Engineer: A methionine on a strand, beside two helices and a lysine-rich loop, marks this site on a putative archaeal kinase.

The target sequence is: MNLLVTGTPGVGKTKVAKELSKILGLTWINEKDFALKNKIGSFNEDNELEIPVDQLEKKANSFLKNKKNIIFEGHVFCETKLKVDLVIVLKVSPEELESRLLSRNYSLVKVMDNVFCEGIDYCLKHAKKKFSKKKIIVINSDNDYRITVANCLVEIENKGCLEVKKGKKGLQMVLKPVFK

The starting nanobody is: QVQLVESGGGSVQAGGSLRLSCAASGQTSSINQVGWFRQAPGKEREGVAALYTSVSYAYYADSVKGRFTVSLDNAKNTVYLQMNSLKPEDTALYYCAAQTKSGGLTIDEDDYDYWGQGTQVTVSA

The predicted pose of the binder on its target:
């Protein structure tokens, strides 16, 4: 079973994806690191990596072809037809996002662009066009990331993708793909 | 390096409630999960419920789901097992245990490295 965590920059994707990977025994792959390793994209005049959607999609789907237990994390992925079993879209209020991005020393233009994108649901709207509705989980991430992670686990379980099974000497929570 | 002390066991009539406590001391920041296990007379010890402590995510055996609830009080380093709608088949010696090693969501006793002494729960018809 493979997952995507996506959303506007600053919604907490990285912390959530890393913690989910630890809890669920997944291999975490960051979008920027993946793009750099695969020589996708180029740096603009502001030293920001611009990742072409079509190249990212092609390489990431080729990578996934014979793999499981992967959790991808990134903003650009919301615009791809990434072949994953679940998509977690993190949302944050525009006011909270502004506060987080200012604390990260982002330029005012970059803060305004990301706050605008979050205010119009840019990432969620793209995910809805690219992924089956049944595969999408929307989680508010205004609070501490540990609350967000717990809510992700509850919704994964509600989708029937997290199942308690008897092992040899106890219980195991097992990821189970239920969507095709 | 982790010590666990259970309390709150006792006798209750069927349909009653009890709350067990598992107080942790020592290097409690190393704990990834706290599990509740039970051993009924003449049976193997079985996992009942667990809590992944960093995110307070709880999961349950089917036999207790909906009746038992695990919770955490971080200020007291104490995990609770709230047992409602108790049945005679819930009669057992109840243990809390801690997992300090990395792992998935599992309540297999072999994956738990620190154990309490147990507290008796007896449910009469």

How do they meet?

Analyst: With each chain numbered sequentially, the binder's CDR2 covers the helices, while its Tyr59 and Leu105 meet that methionine, target Met173. CDR3 follows the strand toward target Lys169. All structures and binding effects here come from computation, not measurement. Each candidate is compared with the template, the best design so far.

Engineer: What comes of Tyr52 to Met, Ser54 to Gln and Tyr57 to Ile in CDR2?

Analyst: Predicted affinity decreases sharply. In the template, Tyr52 rests on target Ile23, Ser54 hydrogen-bonds to target Glu19, and Tyr57 covers target Leu153 and Val154 while bonding to Glu157. The candidate has no reliable pose, and no single replacement can be blamed.

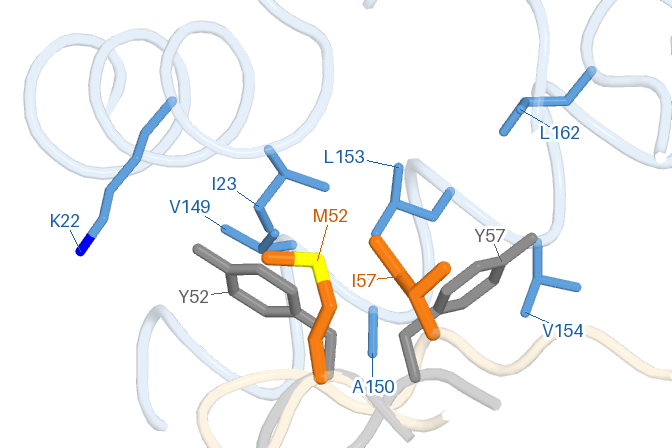
Tyr57 to Ile and Tyr52 to Met are overlaid on the template's pose near target Ile23 and Leu153, with old side chains gray, new ones orange and target residues blue. In every panel, a dashed line is a polar contact in that particular model; the text follows the consensus of the predictions, so the two can differ.

Engineer: And Val55 to Phe in CDR2, with Leu105 to Phe in CDR3?

Analyst: That ranks far lower, with no dependable placement. Val55 sits against target Ile23, Arg146 and Val149, and Leu105 against target Ile23 and Met173. A ring may be too bulky for either space.

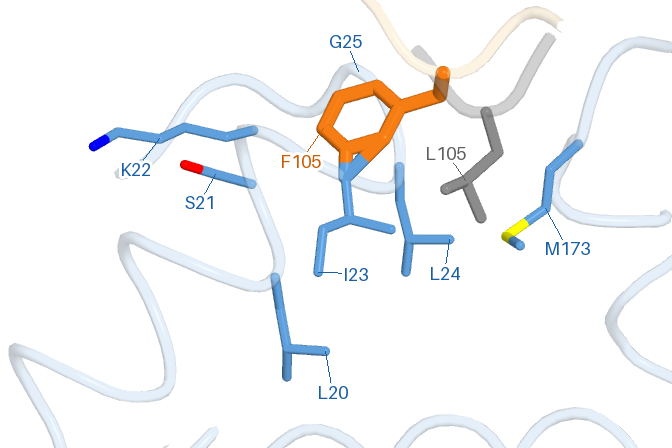
Leu105 to Phe is shown near target Ile23 and Met173.

Engineer: What about Asn32 to Asp in CDR1, with Leu105 to Trp?

Analyst: The pair is predicted to diminish binding greatly, leaving the pose uncertain. Asn32 only grazes target Lys22. Another large ring at 105 suggests crowding, though the new charge could also matter.

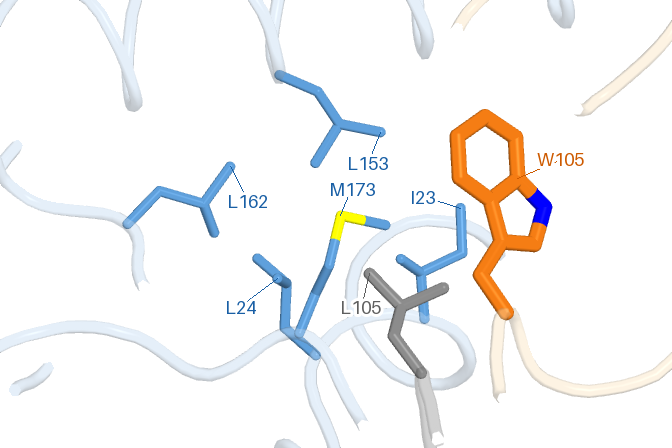
Leu105 to Trp appears among target Ile23, Leu162 and Met173.

Engineer: How do Ile107 to Leu and Glu109 to Pro fare in CDR3?

Analyst: Predicted affinity increases, and this becomes the template. Leu107 keeps the packing and backbone hydrogen bond with target Leu171 and also reaches Val164, so its different branching may fit better. Pro109 gives up a backbone bond to target Lys169, as proline has no amide hydrogen to donate. Nearby bonds rearrange: binder Leu105 switches from target Met173 to Ile23, and binder Asp108 takes over from Thr106 in bonding to target Leu171.

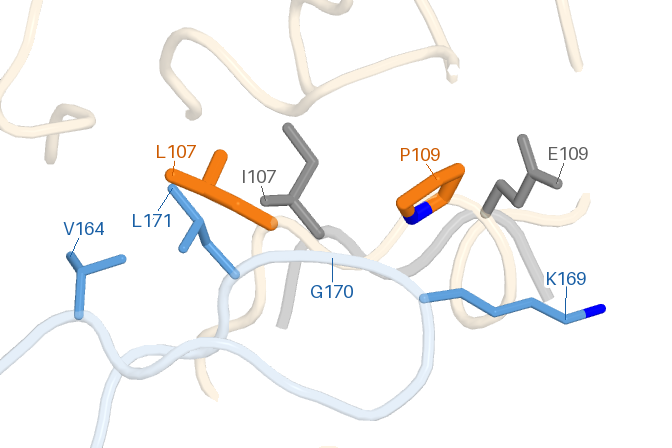
Ile107 to Leu and Glu109 to Pro are shown with target Val164, Lys169 and Leu171.

Engineer: What follows from Ser56 to Arg in CDR2, with Gly103 to Ser and Asp108 to Pro in CDR3?

Analyst: The candidate ranks higher, and all three carry forward. Arg56, like the serine, makes no lasting contact, while Ser103 now brushes target Lys22. Pro108 keeps contact with target Lys169 and lies against Leu171 and Gln172. Binder positions 107 and 108 lose their backbone bonds to target Leu171, but Tyr57 and Leu105 gain contact with target Leu162. Added packing and a stiffer loop may outweigh the lost bonds.

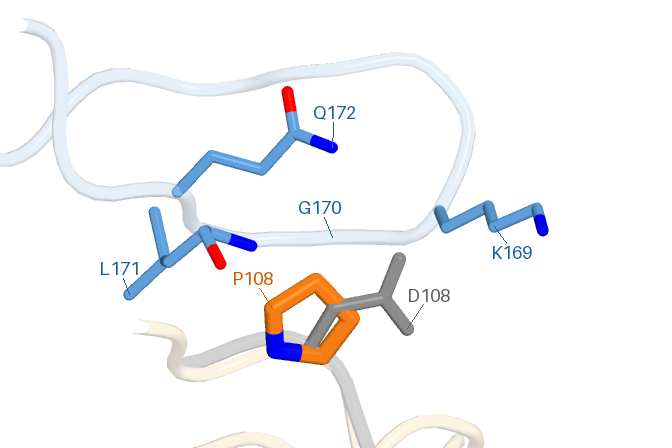
Asp108 to Pro is drawn beside target Lys169, Leu171 and Gln172.

Engineer: And Gly104 to Leu with Leu107 to Pro, in the same loop?

Analyst: They are computed to be strongly unfavorable, with no trustworthy pose. Gly104 skims target Lys22 and Ile23, where a side chain may not fit, and proline may forfeit Leu107's reach to target Val164 and Leu171.

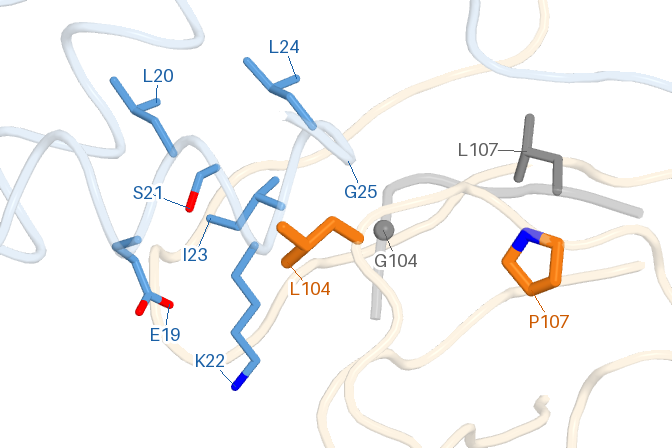
Gly104 to Leu and Leu107 to Pro are overlaid on the template's pose, with target Lys22 and Ile23 drawn.

Engineer: What do Asn32 to Tyr and, in CDR3, Ser102 to Asp do?

Analyst: They are predicted to boost binding, and both join the template. Where asparagine only grazes target Lys22, Tyr32 lies against target Glu19 and hydrogen-bonds to it, plausibly through its longer reach. Position 102 has no stable contact either way. The pose shifts: framework Phe37 meets target Gly170, framework Glu46 forms a salt bridge with target Lys166, and Tyr52 gains target Met173. Binder Ser54 loses its bond to Glu19, and Val55 leaves target Ile23 and Arg146.

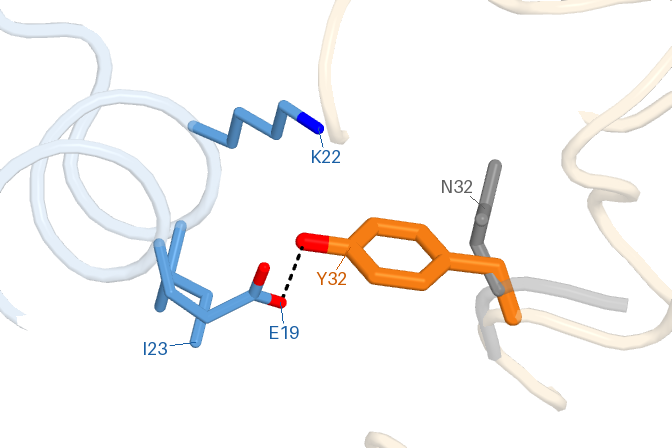
Asn32 to Tyr is shown with target Glu19, Lys22 and Ile23.

Engineer: How about Tyr52 to Phe, Val55 to Glu and Tyr59 to Phe, all in CDR2?

Analyst: Predicted affinity decreases steeply, and the pose is unresolved. Val55 now rests on target Val149 and Ala150, a nonpolar patch where a charge is probably costly. Both tyrosines touch target Met173, and losing their hydroxyls may contribute.

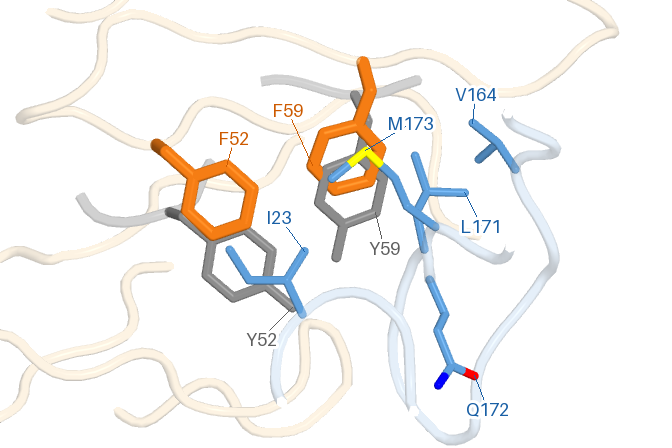
Tyr59 to Phe and Tyr52 to Phe appear near target Ile23, Leu171 and Met173.

Engineer: And Tyr32 to Lys with Val55 to Gln?

Analyst: This ranks far lower and cannot be placed reliably. Lysine might pair with target Glu19 but lacks tyrosine's ring, while glutamine brings a polar group to valine's nonpolar patch. Either could be responsible.

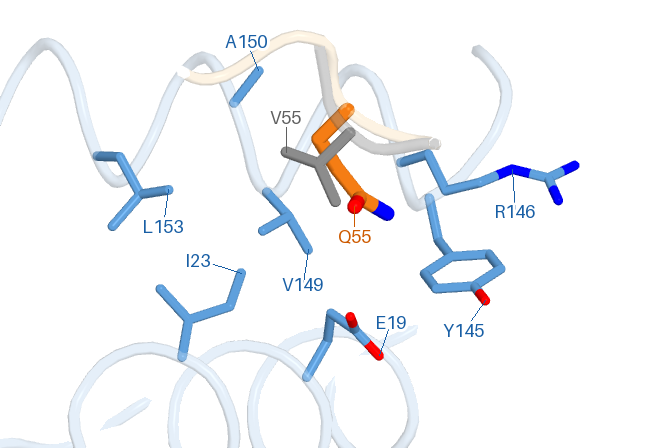
Val55 to Gln is overlaid on the template's pose near target Arg146, Val149 and Ala150.

Engineer: What happens with Tyr32 to Asn and, in CDR3, Asp111 to Glu?

Analyst: They are predicted to diminish binding greatly. Asn32 loses tyrosine's hold on target Glu19, and Glu111 loses aspartate's salt bridge to target Lys169 despite keeping the charge. The pose shifts, and the framework contacts of Phe37 and Glu46 disappear. Side-chain length seems to matter at both positions.

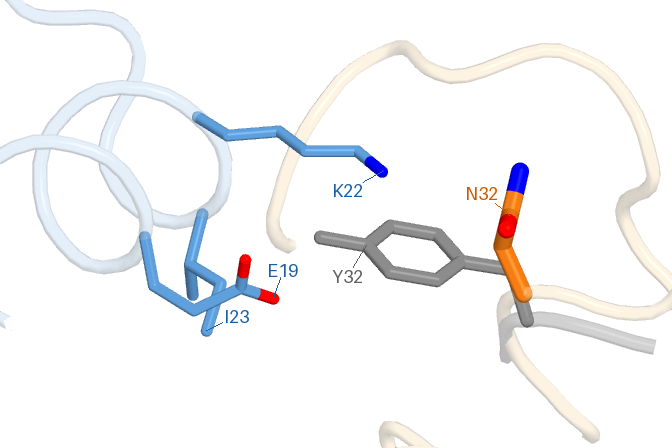
Tyr32 to Asn is drawn beside target Glu19 and Lys22.

Engineer: What of Tyr52 to Phe with Tyr57 to Asn?

Analyst: That is computed to be highly unfavorable. In a shifted pose, Phe52 retains target Ile23 and Met173 and adds Ala150 and Leu153. Asn57 keeps target Val154 and bonds to the backbone of Ala150, but loses Leu153, Met173 and Glu157. Binder Tyr32 also leaves target Glu19. The smaller residue at 57 looks the likelier cause, though it is not isolated.

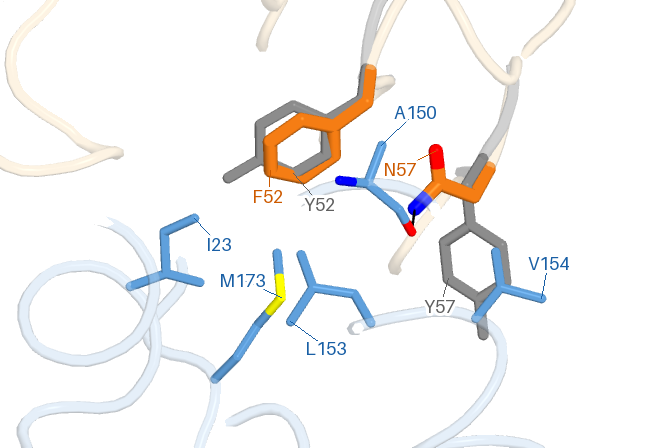
Tyr57 to Asn and Tyr52 to Phe appear near target Ala150, Val154 and Met173, with the template overlaid on the new pose.

Engineer: And Tyr32 to Lys, Tyr57 to Ile and Asp111 to Asn?

Analyst: Predicted affinity decreases greatly, with no credible pose. The template's residues bond to target Glu19, Glu157 and Lys169 respectively, so removing two phenol rings and a negative charge may loosen several anchors at once.

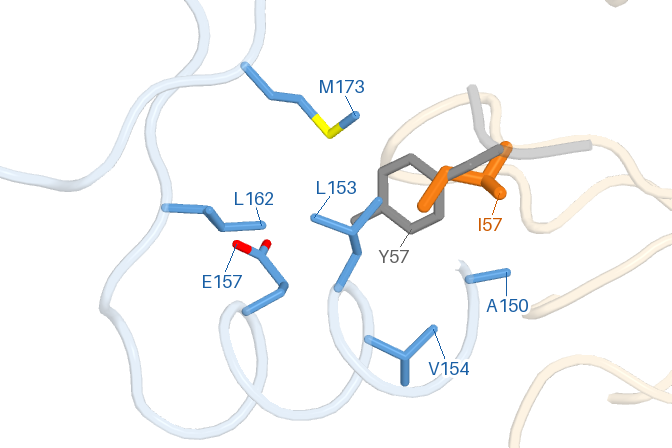
Tyr57 to Ile is shown among target Leu153, Val154 and Glu157.

Engineer: How does Tyr52 to Glu with Ser54 to Ala compare?

Analyst: It ranks far lower, and its placement is uncertain. Ser54 only brushes target Arg146 in this template, so suspicion falls on trading Tyr52's ring for a charge beside the hydrophobic target residues Ile23 and Met173.

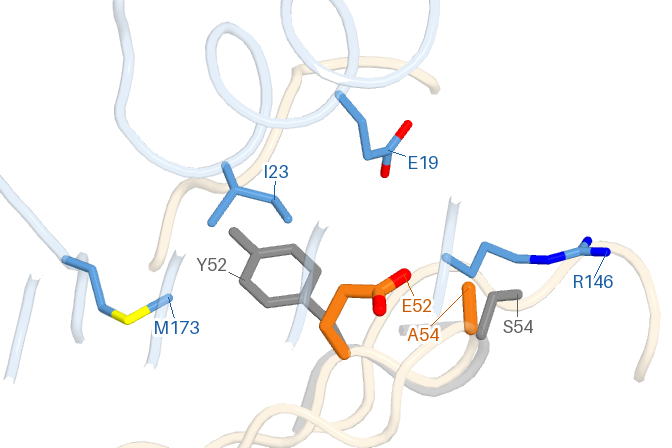
Tyr52 to Glu and Ser54 to Ala are overlaid on the template's pose near target Ile23, Arg146 and Met173.

Engineer: What about Ser54 to Asn with Tyr59 to Ile?

Analyst: The pair is computed to be strongly unfavorable. Yet Asn54 gains a hydrogen bond to target Glu19, and Ile59 touches target Val164, Leu171, Gln172 and Met173, just as tyrosine does. Binder Ala61 loses target Leu171 and binder Asp110 loses a bond to target Lys169, but other contacts form. The contacts do not readily explain so large a drop.

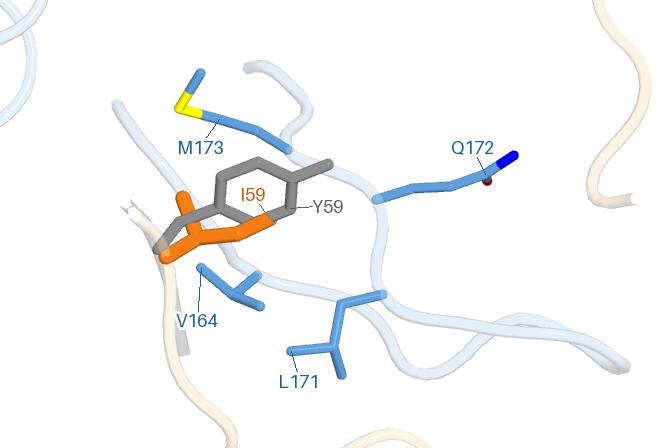
Tyr59 to Ile is drawn with target Val164, Leu171, Gln172 and Met173.

Engineer: And Tyr52 to Ile, Tyr57 to Asp and Tyr59 to Asp?

Analyst: They are predicted to diminish binding severely, and no reliable pose emerges. These rings cover target Met173 and its largely nonpolar surroundings. Short, charged aspartates probably suit that surface poorly, particularly near target Glu157.

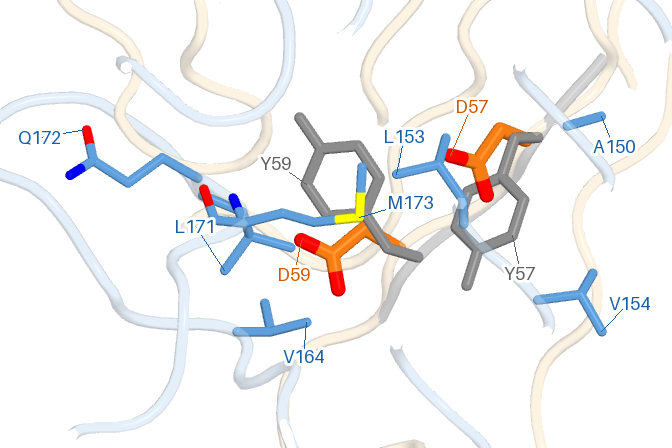
Tyr57 to Asp and Tyr59 to Asp are overlaid on the template's pose near target Leu153, Leu171 and Met173.

Engineer: Which design ranks highest overall?

Analyst: The one combining Asn32 to Tyr, Ser56 to Arg, Ser102 to Asp, Gly103 to Ser, Ile107 to Leu, Asp108 to Pro and Glu109 to Pro. It ranks far above the start, with a confidently predicted interface.

Its sequence is: QVQLVESGGGSVQAGGSLRLSCAASGQTSSIYQVGWFRQAPGKEREGVAALYTSVRYAYYADSVKGRFTVSLDNAKNTVYLQMNSLKPEDTALYYCAAQTKDSGLTLPPDDYDYWGQGTQVTVSA

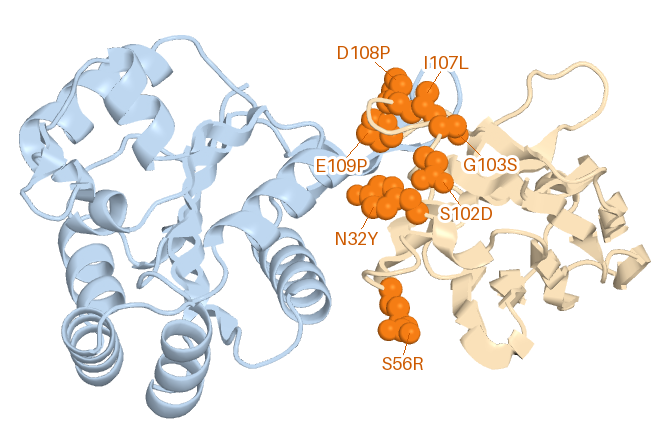
The final complex shows the target in pale blue and the binder in pale orange, with side chains that differ from the start as orange spheres.

Engineer: So what does this target want from a binder?

Analyst: The predictions favor tyrosines at binder positions 52, 57 and 59 around target Met173, with Tyr57 also bonding to target Glu157, and a small nonpolar Val55 against target Val149 and Ala150. Around that core, they favor Tyr32 reaching target Glu19, Asp110 bonding to the target loop's backbone, and salt bridges from binder Asp111, Glu46 and Lys65 to target Lys169, Lys166 and Glu157 respectively. Framework Phe37 and Ala61 add packing. Leucine at 107 and prolines at 108 and 109 are also favored, perhaps for shaping CDR3, since they are not among the final interface's main contacts.

The predictions disfavor candidates that strip the tyrosine rings, put polar or bulky groups at 55, enlarge 104 or 105, place proline at 107 or alter Asp111. Because replacements always come in groups, each preference for a single position remains an inference.